# Mutating a minibinder against a peptidase C39 domain

The target was a peptidase C39 domain-containing protein from Rhodocyclales. Its binding site spanned a helix, strands and loops, with charged side chains alongside aromatic and aliphatic ones.

Target sequence: MKRVIQEDSTGCGLACIAMIVGTRYKTIKKQAHELLHDWPSRSRSFYTEAAHLKTLLKAHSIEYGNYRRTDNWPQIKVELAIAAINLRKNGNWHWVVFKQQNNDAYILDPRSKQEKRRDFRRARLHAYLPIRFTEHIDVLTHKKP

The starting minibinder, 85 residues long: MSPESFRRLVERGFAVAAAIARANGVSEEDIRRLRERLERAVGNFDEDGVKDHLAMRLLALGVPSAEVDEFERQYMAIVREERAQ

Nothing was measured experimentally; all structures and binding effects are computational predictions.

Below, the target's residues are always marked as such, and all others belong to the binder. At the start, helix 2 lay against target H37, R44 and H52, helix 3 ran past target E49, K54, L87 and W93, and helix 4 met target R69. Each variant was compared with the template, the best design up to that point.

## R37→F and D69→Y

With R37→F in helix 2 and D69→Y in helix 4, predicted affinity rose sharply. R37 had formed a salt bridge with target E49 but lay near the likewise positive target R44, whereas F37 only grazed target S43. Y69 replaced a salt bridge to target R69 with packing and a hydrogen bond to its backbone. Relieved repulsion or better packing may have helped, but the mutations were not separated. This variant became the template.

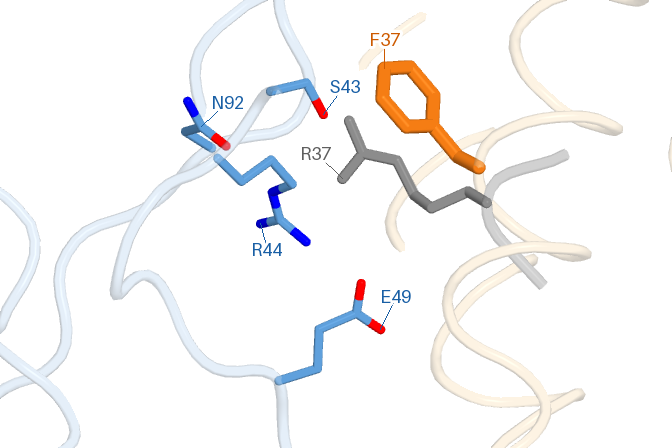
R37→F near target S43, R44, E49 and N92, with the old side chain gray, the new one orange and target residues blue. Here and below, any dashes link polar atoms that lie close in one sampled model; the text counts only contacts that most of the models share.

## D52→Y, L59→I, Y69→L and E72→D

Combining D52→Y and L59→I in helix 3 with Y69→L and E72→D in helix 4 was computed to be highly unfavorable. In the template, D52 lay against target Y67, L59 against target L87, and Y69 and E72 against target R69. The variant could not be placed reliably, so its own contacts were unknown.

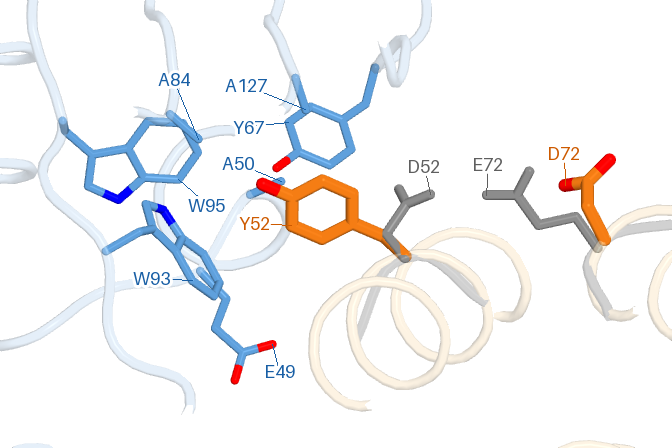
D52→Y and E72→D overlaid on the template's pose, with target A50, Y67 and W93 among the residues shown.

## R40→H, N44→T, L59→I and E72→S

Predicted affinity fell steeply with R40→H and N44→T in helix 2, together with L59→I and E72→S. R40 had been peripheral, but N44 had hydrogen-bonded to target H52 and the backbone of target H37. Serine could not preserve E72's salt bridge with target R69. No dependable binding arrangement emerged, and no single mutation could be blamed.

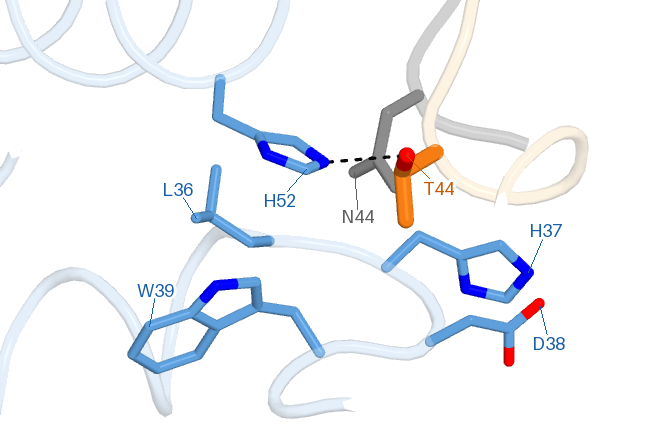
N44→T beside target L36, H37, D38, W39 and H52.

## V68→E

On its own, V68→E in helix 4 caused a large drop in predicted affinity. Glutamate retained valine's packing on target R69 and added a salt bridge. However, Y69 lost its hydrogen bond and packing there, and E72 lost its packing. The new charge pair apparently came at the expense of more useful neighboring contacts.

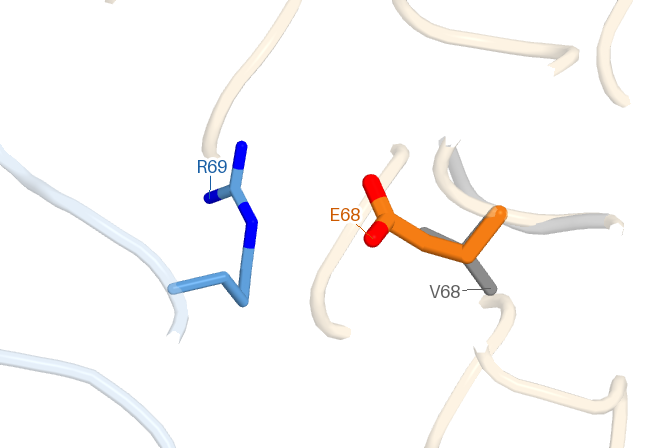
V68→E beside target R69.

## N44→S

N44→S in helix 2 left predicted affinity essentially unchanged. The shorter serine kept the hydrogen bond to the backbone of target H37, while giving up packing on both target histidines and the hydrogen bond to target H52. Those extra contacts therefore seemed dispensable. The template kept N44.

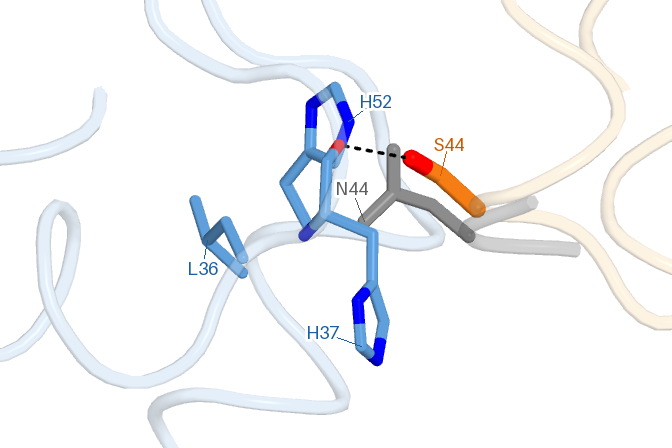
N44→S beside target L36, H37 and H52.

## F37→W, R40→E, R57→K and L59→N

F37→W and R40→E in helix 2, with R57→K and L59→N in helix 3, lowered predicted affinity greatly. W37 and E40 remained marginal to the interface. K57 bridged to target E49 but lacked arginine's hydrogen bond to the backbone of target N90, and polar N59 lost leucine's packing on target L87. The binder also shifted and Y69 lost its hydrogen bond, so the cost may have been spread widely.

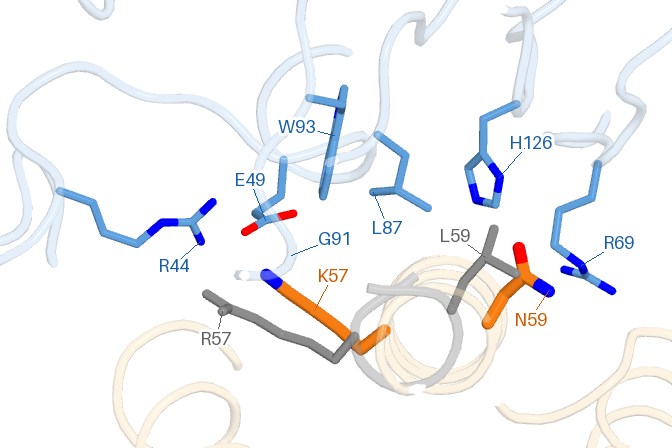
R57→K and L59→N with target R44, E49, L87, W93 and nearby residues.

## G49→Y

The helix 3 mutation G49→Y was computed to be strongly unfavorable. Glycine had scarcely reached target A51, whereas tyrosine packed against target E49 and A51. Meanwhile, N44 lost its hydrogen bonds to target H37 and H52. The bulky ring probably pushed this edge of the binder out of place.

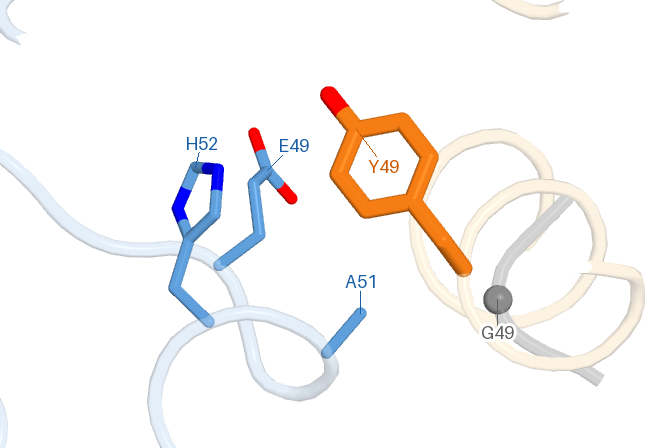
G49→Y beside target E49, A51 and H52.

## F37→R, H53→F, S65→N and Y69→D

A large fall in predicted affinity followed the reversions F37→R and Y69→D, made with H53→F in helix 3 and S65→N in helix 4. R37 hydrogen-bonded to the backbone of target N90 but again lay near target R44. F53 packed on target E49 without histidine's hydrogen bond. The binder shifted, with N65 against target R68 and R69, D69 paired with target R68, and D52 off target Y67. This displacement may have mattered more than any individual contact.

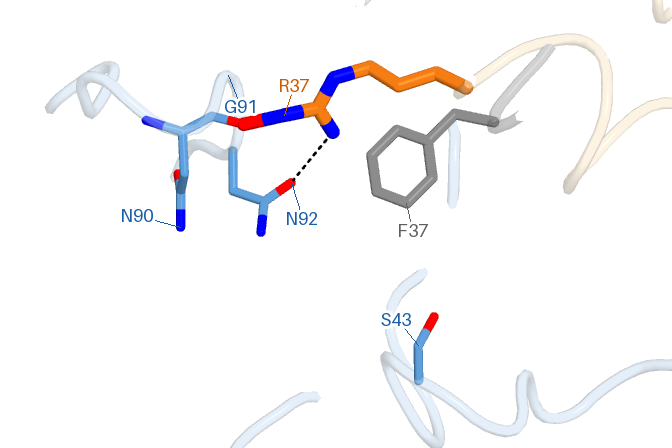
F37→R near target S43, N90, G91 and N92.

## A60→D

Predicted affinity dropped sharply with A60→D in helix 3. Alanine had rested on target L87, and the variant had no trustworthy pose. Pressing a carboxylate against a hydrophobic side chain would strip it of water without compensation, a plausible cause of the loss.

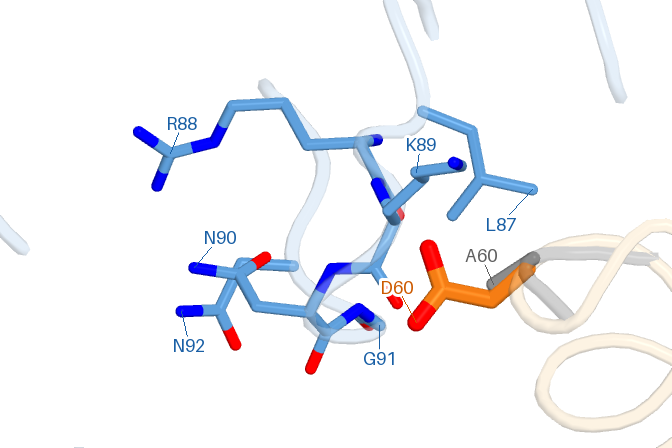
A60→D overlaid on the template's pose, beside the target loop from L87 to N92.

## D52→R

The charge reversal D52→R was also computed to be very unfavorable. Aspartate had packed on target Y67, close to target K54. The modelled placement of the variant was too uncertain to interpret, but a long, positive side chain would be expected to suit a lysine's neighborhood poorly.

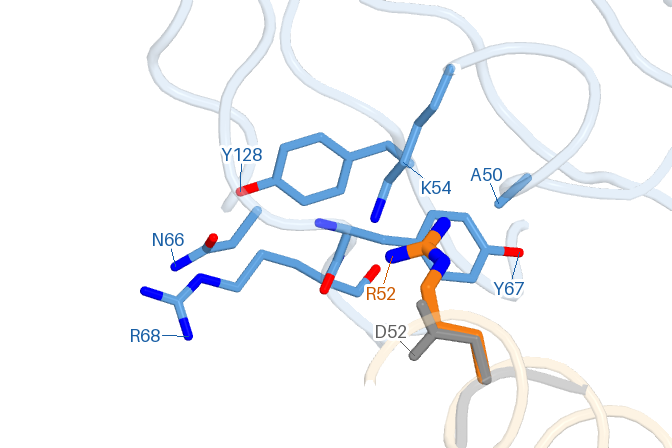
D52→R overlaid on the template's pose, near target K54, Y67 and R68.

## D52→E

With D52→E, predicted affinity rose. Glutamate kept the packing on target Y67 and formed a salt bridge with target K54, which aspartate did not make in this template. The extra methylene group probably supplied the reach to do both comfortably. This variant became the template.

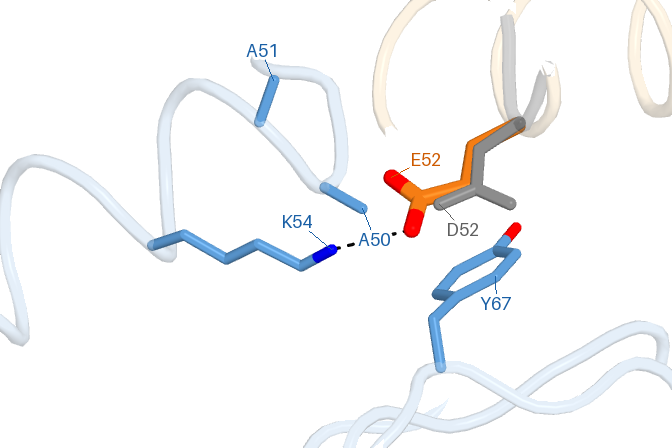
D52→E beside target A50, A51, K54 and Y67.

## E52→Q and L59→R

Together, E52→Q and L59→R in helix 3 reduced predicted affinity severely, and no reliable pose was found. Neutral glutamine could not keep the salt bridge to target K54. L59 had only brushed target R69 and L87, but its replacement would bring a positive charge near that arginine. Either mutation could have been responsible.

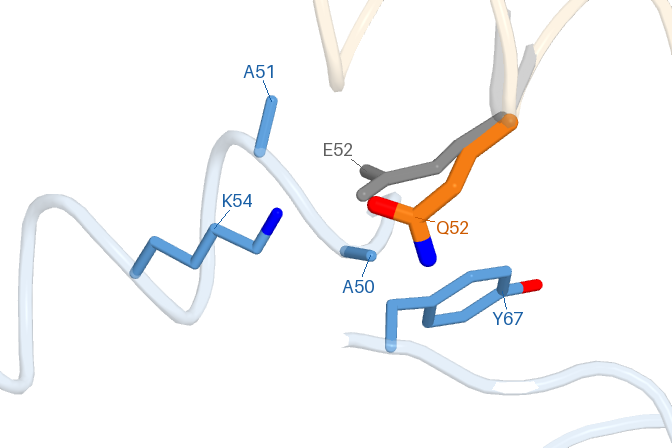
E52→Q overlaid on the template's pose, near target K54 and Y67.

## A60→V and S65→N

Pairing A60→V with S65→N was computed to be strongly unfavorable. Valine extended alanine's packing on target L87 to target G91, and asparagine hydrogen-bonded to target R69, which serine had hardly reached. Elsewhere, M56 left target H126, and N44 and R57 lost hydrogen bonds to target H52 and N90, respectively. The larger side chains may have disturbed the fit.

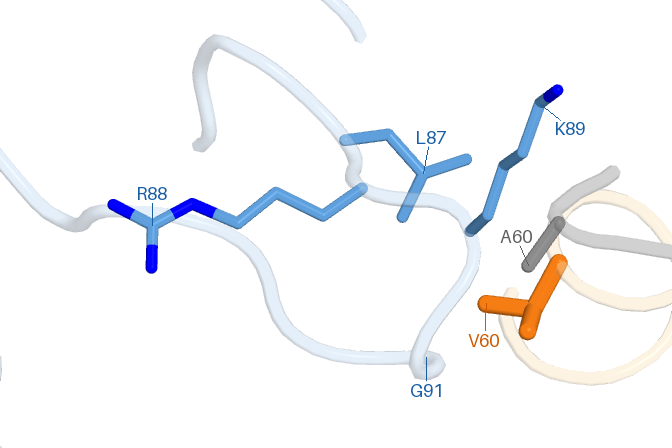
A60→V beside target L87, R88, K89 and G91.

## F37→R, H53→F, A55→E and Y69→D

Predicted affinity rose when F37→R, H53→F and Y69→D were combined with A55→E in helix 3. R37 hydrogen-bonded to target N92 and the backbone of target N90. E55 packed on target R69, which alanine had only skimmed, and both E55 and D69 formed salt bridges to it. F53 kept the packing on target E49 without the hydrogen bond, while R57 gained a salt bridge there and packed on target W93.

Three of these mutations had appeared in an unfavorable variant. This one differed from it in having E52, E55 and S65, suggesting that their effect depended on context. It became the template.

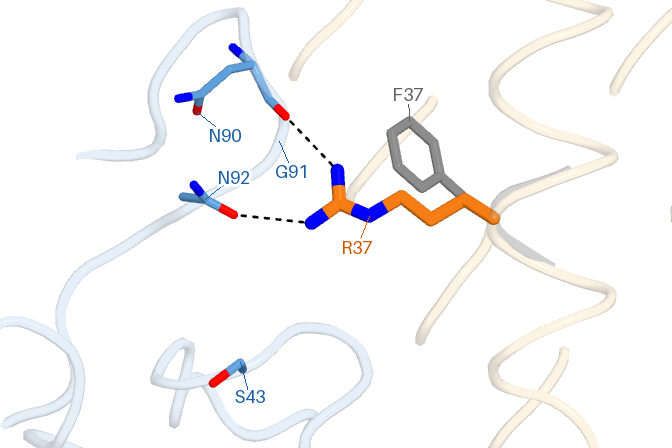
F37→R with target S43, N90, G91 and N92.

## E52→W, E55→D, A60→W and S65→Q

The set E52→W, E55→D, A60→W and S65→Q produced a large fall in predicted affinity. W52 exchanged the salt bridge to target K54 for broad packing that included target Y67, W93 and W95. W60 moved from target L87 to lie along target K89 to G91, while R37 lost its hydrogen bond to target N90. D55 retained its salt bridge to target R69, and Q65 hydrogen-bonded there. The added packing apparently did not repay the losses.

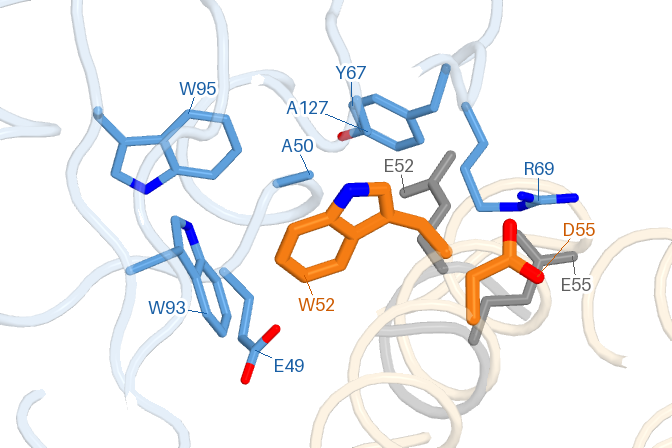
E52→W and E55→D with target Y67, R69, W93, W95 and nearby residues.

## N44→D, D48→E, E52→I and E72→R

N44→D, D48→E, E52→I and E72→R were jointly computed to be highly unfavorable. N44 had bonded to the backbone of target H37, and D48, in helix 3, had only just reached target K54. Isoleucine could not form E52's salt bridge to that lysine, and R72 would oppose target R69, which E72 had attracted. With no credible pose, these remained possible causes only.

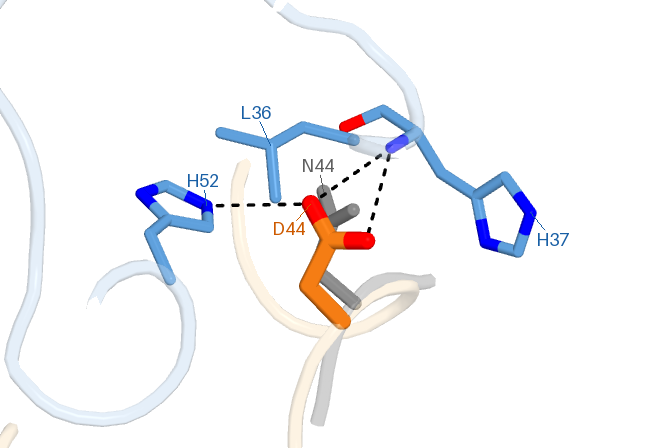
N44→D beside target L36, H37 and H52.

## M56→F

Predicted affinity fell steeply with M56→F in helix 3. Methionine had packed on target W93 and H126. Phenylalanine left target H126 for a broader patch comprising target A50, Y67, W93, W95 and A127, and E55 lost its packing on target R69. The contacts did not clearly explain so large a loss, although a rigid ring may have fitted less well than flexible methionine.

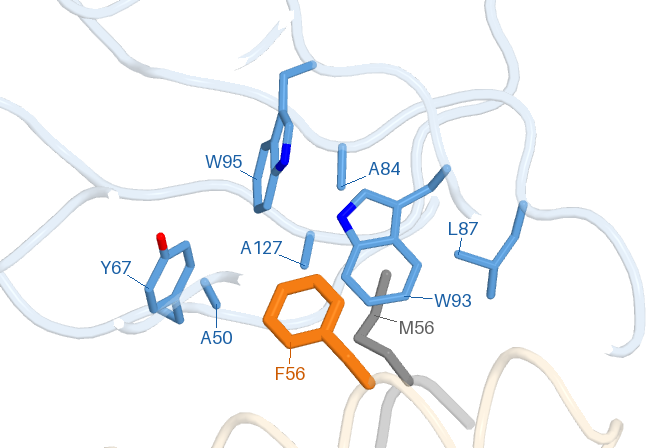
M56→F beside target A50, Y67, A84, L87, W93, W95 and A127.

## The resulting design

The best design was the variant made with F37→R, H53→F, A55→E and Y69→D. Because positions 37 and 69 had reverted, it differed from the start only by D52→E, H53→F and A55→E. Its predicted affinity was much higher than the starting design's, and its interface was modelled with confidence.

Final sequence: MSPESFRRLVERGFAVAAAIARANGVSEEDIRRLRERLERAVGNFDEDGVKEFLEMRLLALGVPSAEVDEFERQYMAIVREERAQ

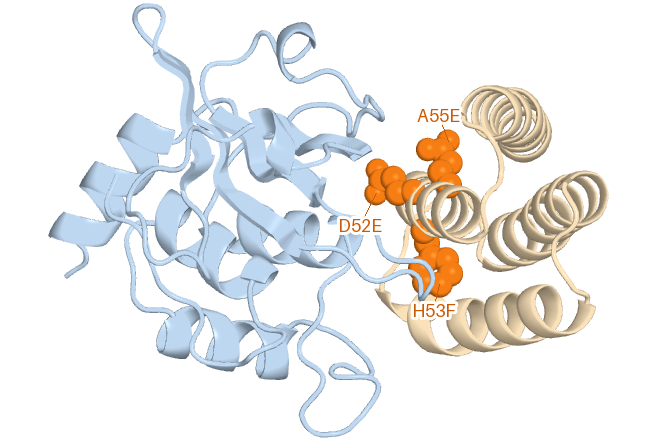
The final complex, with the target pale blue, the binder pale orange and side chains that differ from the start as orange spheres.

## What this target wants from a binder

The predictions favored acidic side chains placed to reach the target's positive ones. The clearest case was E52, which paired with target K54 while packing on target Y67. Target R69 was met by E55, D69 and E72, although their individual contributions were not isolated and Y69 also featured in a favorable variant. Position 68 preferred valine to a further acid.

In the center, the models favored flexible M56 against target W93 and H126, small nonpolar A60 against target L87, and glycine over a bulky ring at position 49. Around them, F45 and F53 packed on target E49, R57 paired with it, and R37 hydrogen-bonded to target N90 and N92. At position 44, either asparagine or serine could bond to the backbone of target H37.

The predictions argued against a positive charge at position 52, an acid at 60 or 68, and aromatic rings at 49 or 56. Every variant that replaced L59 or enlarged S65 also fared poorly, though always with other mutations present. New contacts often accompanied lower predicted affinity, so each was best judged alongside the contacts it displaced.